The target is a thioredoxin-like fold domain-containing protein from Actinomycetota.

Target sequence: MWKGDWTVQHLKVFVKQDCQKCPAAKEVASRFPATEIYDVEQADGLAEAAYYSVMCTPSIVVVDEGGSEVFAWRCSVPTPGDISEHIN

Starting nanobody, numbered sequentially along the chain: QVQLQESGGGLVQAGGSLRLSCAASGITISGAWVAWYRQTPGKQRERIAIIIWGDVKFYVDSVKGRFTISRDDAKNTMYLQMNSLIPEDTAVYYCNLLALEGDRVLDFWGRGTQVTVSS

The predicted pose of the binder on its target:
């Protein structure tokens, strides 16, 4: 899936409603200005999760300008420092 | 040991049909994501169809309406029905299984089966 508006790396955060760790994932990702949040219970969020092979929530995927995955934390919540090391 | 074995490939004339099968052993496909990829020489492997959580299916545009992915959990087998084949569909086709074990994603591949579509 192409997102032609992004000129720098950004975060895709995958969540759902009945998800105990998802608020923490959203809070950590919120410290980075280029962040998109996807609800996997919605059609567009589910399609995005399928594209990036996200089988569980929460997950955070670092994508480049072309939408290619650079790094990911699947089924887990990284620290802000972990994210800083993988995003330019 | 987990093994995926594709079958049903071969030579077919343009406009024809093939049905690929992928039998899994050593793991059940129930609950897994199942997919078909294809690869032409000199290009990266491309995912063309996937079934995720239950029966939700996605296809790339180049095969929509022509290819159908399906699964039969009782036979532990996934399928790709390929209709209205064109020479551009010529590739090695691979089945793929993604399974979640706790917090680990396990990724399994078949050996591939050649499909050749002649004009």
């Amino acid at each position: 899936m192409w997102k032609g508006d992004w000129t720098v790396q950004h975060l895709k955060v995958f969540v759902k409603q009945d998800c105990q760790k998802c608020p923490a994932a959203k809070e950590v990702a919120s410290r980075f200005p280029a962040t998109e949040i996807y609800d996997v219970e919605q059609a567009d969020g589910l399609a995005e999760a399928a594209y990036y092979s996200v089988m569980c929530t929460p997950s955070i995927v670092v994508v480049d300008e072309g939408g290619s995955e650079v790094f990911a934390w699947r089924c887990s919540v990284p620290t802000p420092g972990d994210i800083s090391e993988h995003i330019n | 040991q987990v093994q995926l074995q594709e079958s049903g490939g071969g030579l077919v004339q343009a406009g024809g049909s093939l049905r690929l099968s992928c039998a899994a052993s050593g793991i059940t496909i129930s609950g897994a994501w199942v997919a078909w990829y294809r690869q032409t020489p000199g290009k990266q492997r491309e995912r063309i169809a996937i079934i995720i959580w239950g029966d939700v299916k996605f296809y790339v545009d180049s095969v929509k309406g022509r290819f159908t992915i399906s699964r039969d959990d009782a036979k532990n087998t996934m399928y790709l029905q390929m209709n209205s084949l064109i020479p551009e569909d010529t590739a090695v086709y691979y089945c793929n299984l993604l399974a979640l074990e706790g917090d680990r994603v396990l990724d399994f591949w078949g050996r591939g089966t050649q499909v050749t579509v002649s004009s």

All structures and binding outcomes here are computed predictions, not measurements.

## Step 1: L98F and L100M

In the nanobody's CDR3, Leu98 rests against target Met55, and Leu100 against Met55 and Cys56. How do L98F and L100M affect predicted binding strength?

It falls sharply, and the variant cannot be placed reliably on the target. A rigid ring at 98 may crowd Met55, though either mutation could be responsible. The starting design remains the baseline.

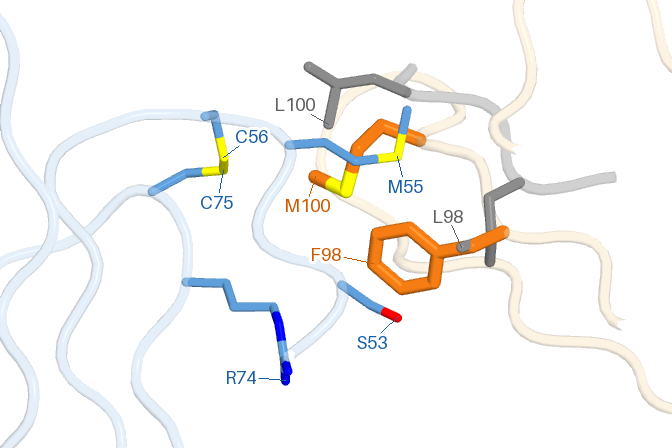
L98F and L100M near target Met55 and Cys56, with old side chains gray, new ones orange and target residues blue. These views use one predicted model apiece and draw its polar contacts as dashes; the text goes by what most predictions agree on, which may be fewer bonds.

## Step 2: I52V, L98M and A99V

Ile52 in CDR2 meets the target's helical Leu46 and Ala50, while CDR3's Leu98 contacts Met55 and Ala99 grazes it. Do I52V, L98M and A99V compromise recognition?

No, predicted recognition improves, and all three enter the baseline. Val52 keeps only Leu46, Val99 still grazes Met55, and Met98 reaches target Ser53 as well as Met55. Flexible methionine may fit this loop better, but its contribution is not isolated.

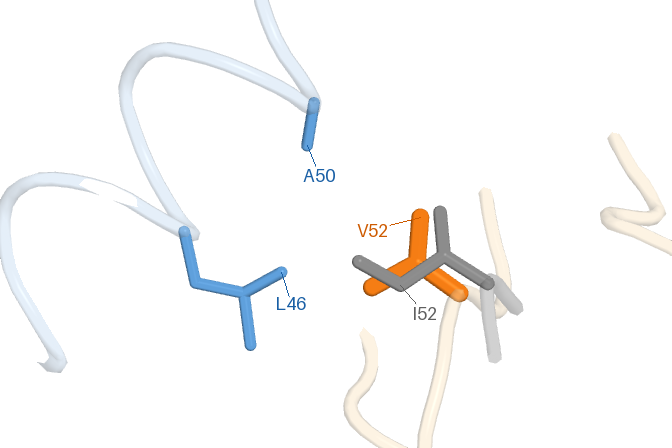
I52V beside target Leu46 and Ala50.

## Step 3: M98Y and L100Y

The binder's Met98 lies against target Ser53 and Met55, and Leu100 against Met55 and Cys56. Is the effect of M98Y and L100Y on predicted affinity positive, negative or null?

Strongly negative, with no dependable binding geometry, so the baseline stands. As in step 1, an aromatic ring occupies position 98, which suggests limited room beside Met55.

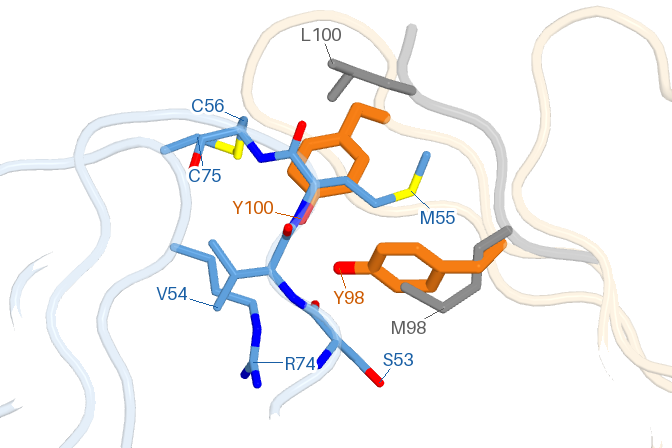
M98Y and L100Y, overlaid on the earlier pose, near target Ser53, Met55 and Cys56.

## Step 4: W33Y and D103L

Trp33 in CDR1 spans target Ala50, Ser53, Val54 and Met55, while Asp103 in CDR3 brushes Lys21 and Cys75. Is the W33Y, D103L variant expected to be a poorer binder than the baseline?

Yes, far poorer, and its position on the target is uncertain. Tyrosine may be too small to cover the junction of helix and loop as tryptophan does, although losing the charge at 103 could also matter. Neither mutation is kept.

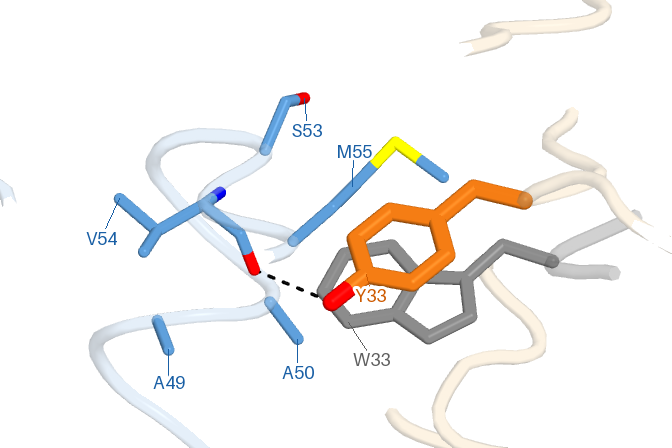
W33Y among target Ala50, Ser53, Val54 and Met55.

## Step 5: V52I, L100E and D103Y

The binder's Val52 touches target Leu46, Leu100 touches Met55 and Cys56, and Asp103 skims Lys21 and Cys75. Are V52I, L100E and D103Y together an improvement or a regression in predicted binding?

A large regression, and they are dropped. Ile52 regains Ala50, Glu100 keeps leucine's partners, and Tyr103 lightly meets target Lys21, Arg74 and Cys75. Since the contacts survive, the cost may be chemical: a carboxylate is poorly suited to nonpolar Met55 and Cys56.

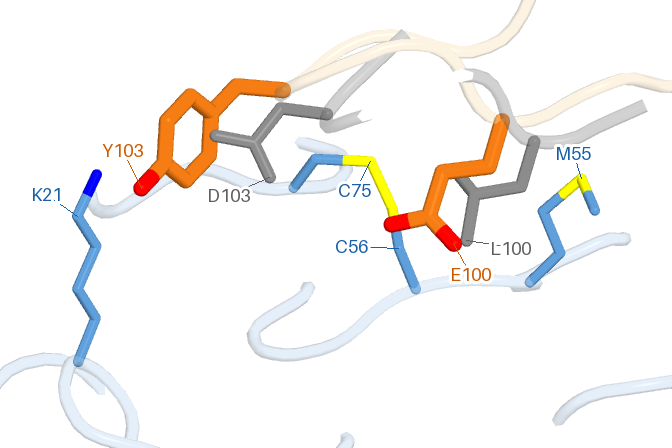
L100E and D103Y with target Lys21, Met55, Cys56 and Cys75.

## Step 6: R104V and V105T

In CDR3, Arg104 has no lasting contact with the target, and Val105 leans on target Met55. What impact do R104V and V105T have on predicted binding strength?

It increases, and both join the baseline. Val104 stays clear of the target and Thr105 only grazes Met55, but the binder's Asp103 now sits firmly against target Cys75. The pair may help indirectly by reshaping CDR3.

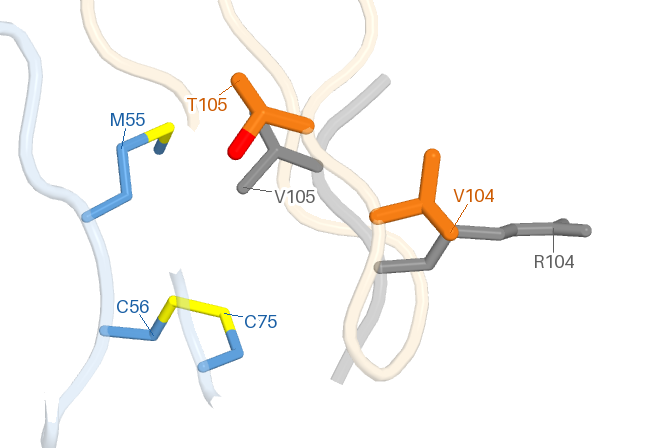
R104V and V105T near target Met55, Cys56 and Cys75.

## Step 7: W33F, V56T and M98L

The binder's Trp33 covers target Ala50, Ser53, Val54 and Met55, Val56 in CDR2 touches Leu46, and Met98 meets Ser53 and Met55. Do W33F, V56T and M98L compromise recognition?

Yes, predicted recognition suffers, and the baseline is unchanged. Thr56 and Leu98 keep their predecessors' partners, but Phe33 loses Ala50 and Ser53. Elsewhere, binder Val52 gains Ala50 and Trp53 gains target Val40 and Val54, evidently without compensating. Together with step 4, this suggests that position 33 needs the larger ring system.

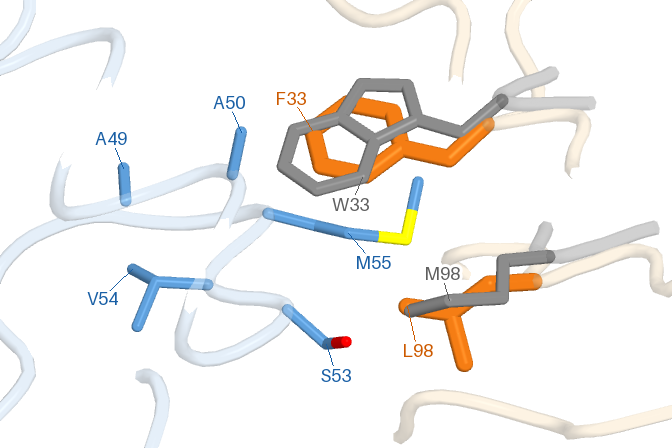
W33F and M98L against target Ala50, Ser53, Val54 and Met55.

## Step 8: F58N and L100E

Phe58 in CDR2 lies over target Leu46, Ala47 and Ala50, and Leu100 over Met55 and Cys56. Is the predicted effect of F58N and L100E on affinity positive, negative or null?

Markedly negative: no trustworthy complex emerges, and both are discarded. Each replaces a hydrophobic contact with a polar group. Glu100 allowed a defined complex in step 5, so stripping the ring from the target helix may be the added burden.

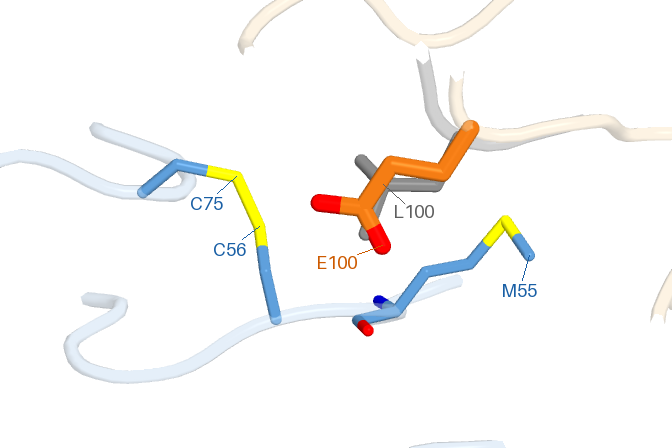
L100E, overlaid on the earlier pose, beside target Met55, Cys56 and Cys75.

## Step 9: V56S and L100Y

The binder's Val56 contacts target Leu46, and Leu100 contacts Met55 and Cys56. Do V56S and L100Y make a poorer predicted binder than the baseline?

Yes, a poorer one, so they are set aside. Ser56 only skims Leu46. Tyr100 extends to target Cys75, while binder Asp103 loses its hold there. Binder Arg47 adds a hydrogen bond to target Ser53, and Val52 gains Ala50. These gains may not repay the thinner cover on Leu46 and the disturbance to Asp103.

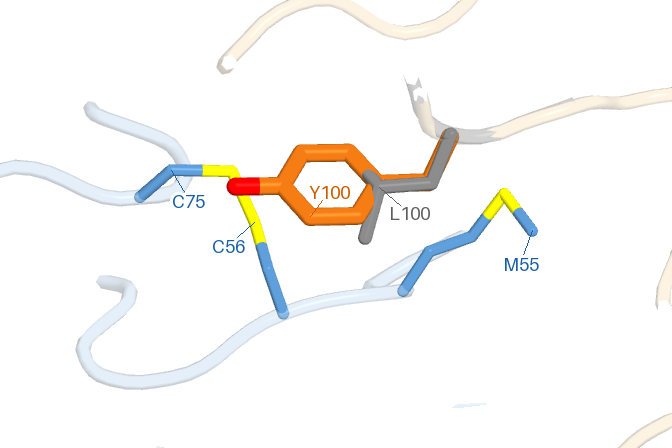
L100Y next to target Met55, Cys56 and Cys75.

## Step 10: V52M and W53Y

In CDR2, Val52 touches target Leu46, and Trp53 bridges Leu46 and Met55. In terms of predicted binding, is the V52M, W53Y variant an improvement or a regression?

A severe regression, without a credible docked arrangement, and the baseline holds. Methionine may be too long for the space beside the target helix, but its effect cannot be separated from that of Tyr53.

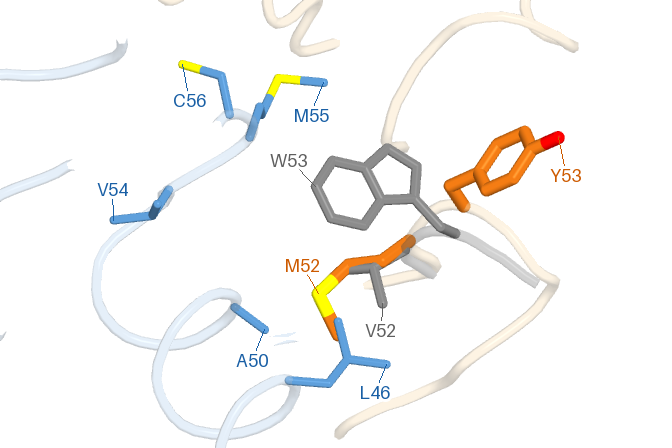
V52M and W53Y, overlaid on the earlier pose, near target Leu46, Ala50 and Met55.

## Step 11: L100M and T105V

In CDR3, Leu100 rests on target Met55 and Cys56, and Thr105 lightly touches Met55. How do L100M and T105V change predicted binding strength?

It decreases, and neither is retained. Met100 additionally reaches target Cys75, Val105 restores closer contact with Met55, and binder Trp53 picks up target Val40. The contacts therefore do not explain the loss. Because Met100 permits a defined complex here, Phe98 looks the likelier cause of the collapse in step 1.

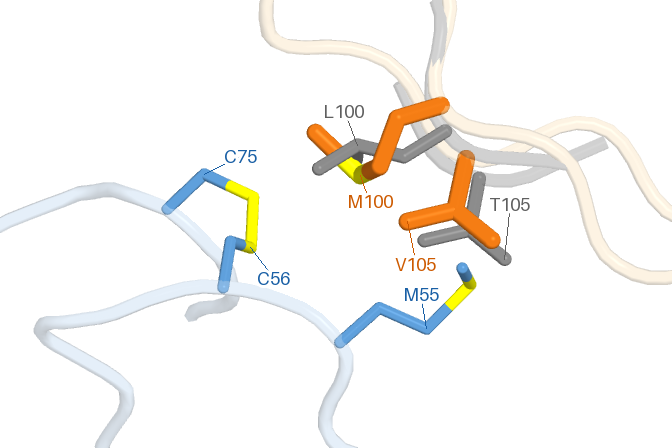
L100M and T105V around target Met55, Cys56 and Cys75.

## Step 12: F58Y and L100F

The binder's Phe58 covers target Leu46, Ala47 and Ala50, while Leu100 meets Met55 and Cys56. Do F58Y and L100F compromise recognition?

Yes, predicted recognition deteriorates badly and no reliable placement is found, so the baseline stays. A ring at 100 still gave a defined complex in step 9, which casts suspicion on Tyr58. Its hydroxyl may find no partner on this nonpolar helix face.

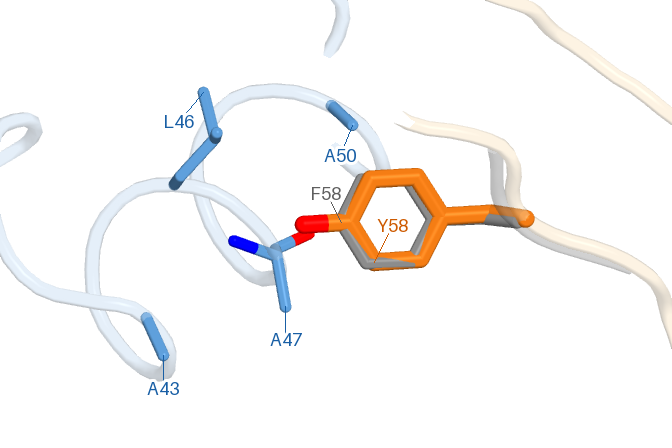
F58Y, overlaid on the earlier pose, facing target Ala43, Leu46, Ala47 and Ala50.

## Step 13: W53E and G102N

Trp53 in CDR2 lies against target Leu46 and Met55, whereas Gly102 in CDR3 makes no consistent target contact. Is the effect of W53E and G102N on predicted affinity positive, negative or null?

Positive, and both are carried into the baseline. Glu53 merely brushes Leu46, Asn102 remains off the target, and binder Val52 gains target Ala50. Removing the bulky ring may let CDR2 settle against the helix, or Asn102 may steady CDR3. Either way, tryptophan's contacts here appear dispensable.

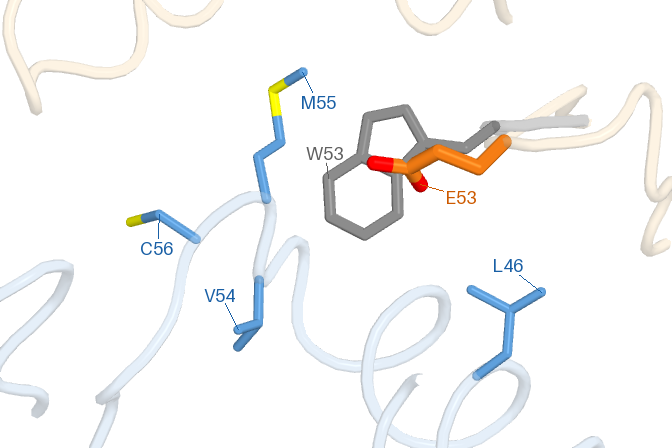
W53E near target Leu46, Val54, Met55 and Cys56.

## Step 14: E53D, F58Y and L100I

The binder's Glu53 grazes target Leu46, Phe58 contacts Ala47 and Ala50, and Leu100 contacts Met55 and Cys56. Is the E53D, F58Y, L100I variant predicted to bind more poorly than the baseline?

Yes, much more poorly, with its orientation unresolved, and it is not adopted. All three mutations look conservative, but Tyr58 recurs from step 12. That strengthens the case against the hydroxyl without clearing Asp53 or Ile100.

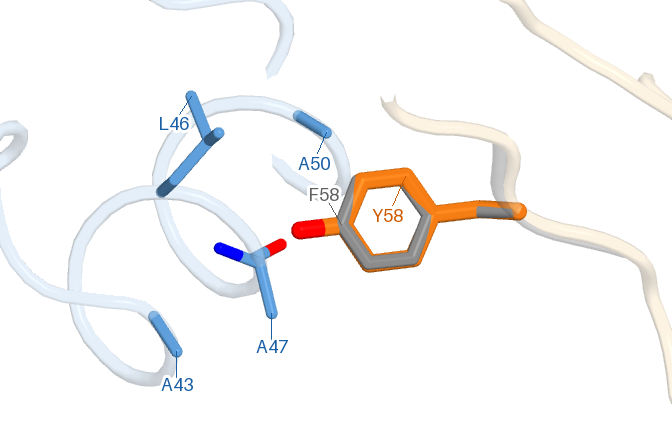
F58Y, overlaid on the earlier pose, alongside target Leu46, Ala47 and Ala50.

## Step 15: V52I and F58M

In CDR2, Val52 meets target Leu46 and Ala50, and Phe58 meets Ala47 and Ala50. Do V52I and F58M amount to an improvement or a regression in predicted binding?

A regression, leaving the baseline in place. Both new residues keep the same partners, but binder Val56 loses target Leu46. The larger isoleucine may nudge CDR2 away, or methionine may cover the alanines less well than a flat ring.

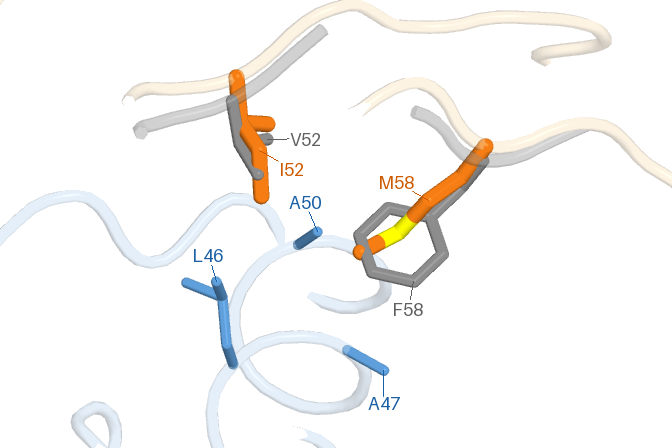
V52I and F58M against target Leu46, Ala47 and Ala50.

## Step 16: E53F and D103N

Glu53 in CDR2 skims target Leu46, and Asp103 in CDR3 rests against target Cys75. What do E53F and D103N do to predicted binding strength?

It drops steeply, no convincing complex forms, and neither is kept. Earlier baselines tolerated tryptophan at 53, so bulk alone is an unlikely explanation. Losing aspartate's charge may matter, as in steps 4 and 5, though no variant isolates it.

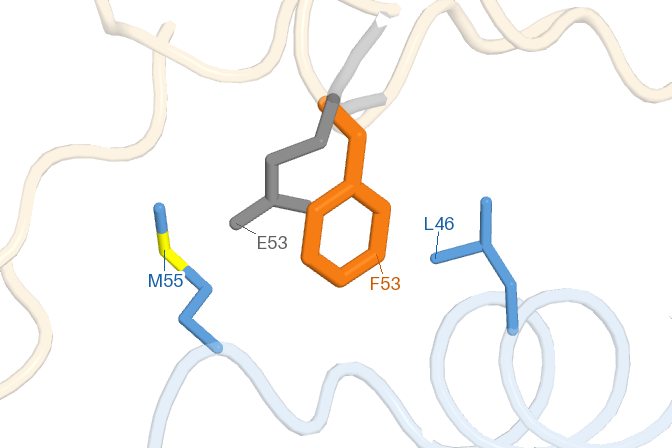
E53F, overlaid on the earlier pose, near target Leu46 and Met55.

## What this target wants

The best design is the baseline from step 13, combining I52V, W53E, L98M, A99V, G102N, R104V and V105T. It is predicted to bind far better than the start, with a confidently modelled interface.

Final sequence: QVQLQESGGGLVQAGGSLRLSCAASGITISGAWVAWYRQTPGKQRERIAIIVEGDVKFYVDSVKGRFTISRDDAKNTMYLQMNSLIPEDTAVYYCNLMVLENDVTLDFWGRGTQVTVSS

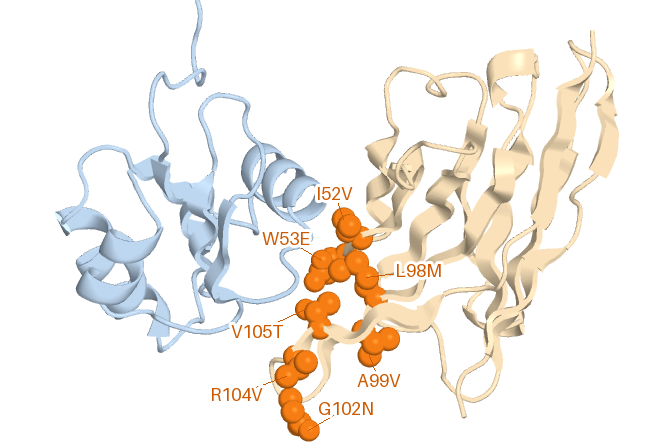
The final complex, with the target pale blue, the binder pale orange and side chains that differ from the start as orange spheres.

The predictions favor close, mostly hydrophobic cover of the target's Leu46, Ala47 and Ala50 and the loop from Ser53 to Cys56. On the binder, that means broad Trp33 across the junction, compact Val52 and Val56 against Leu46, and Phe58 over the alanines. Framework Arg47, never varied, hydrogen bonds to the backbone of target Ala50. In CDR3, the favored residues are flexible Met98 and aliphatic Leu100 around target Met55, with Asp103 against Cys75.

The predictions disfavor smaller rings at binder position 33, side chains larger than valine at 52, polar residues at 56, aromatics at 98, and the replacements tried for Phe58, Leu100 and Asp103. Because mutations always came in groups, each preference is an inference. Extra contacts alone are a poor guide, since predicted binding improves even as positions 53 and 105 give some up.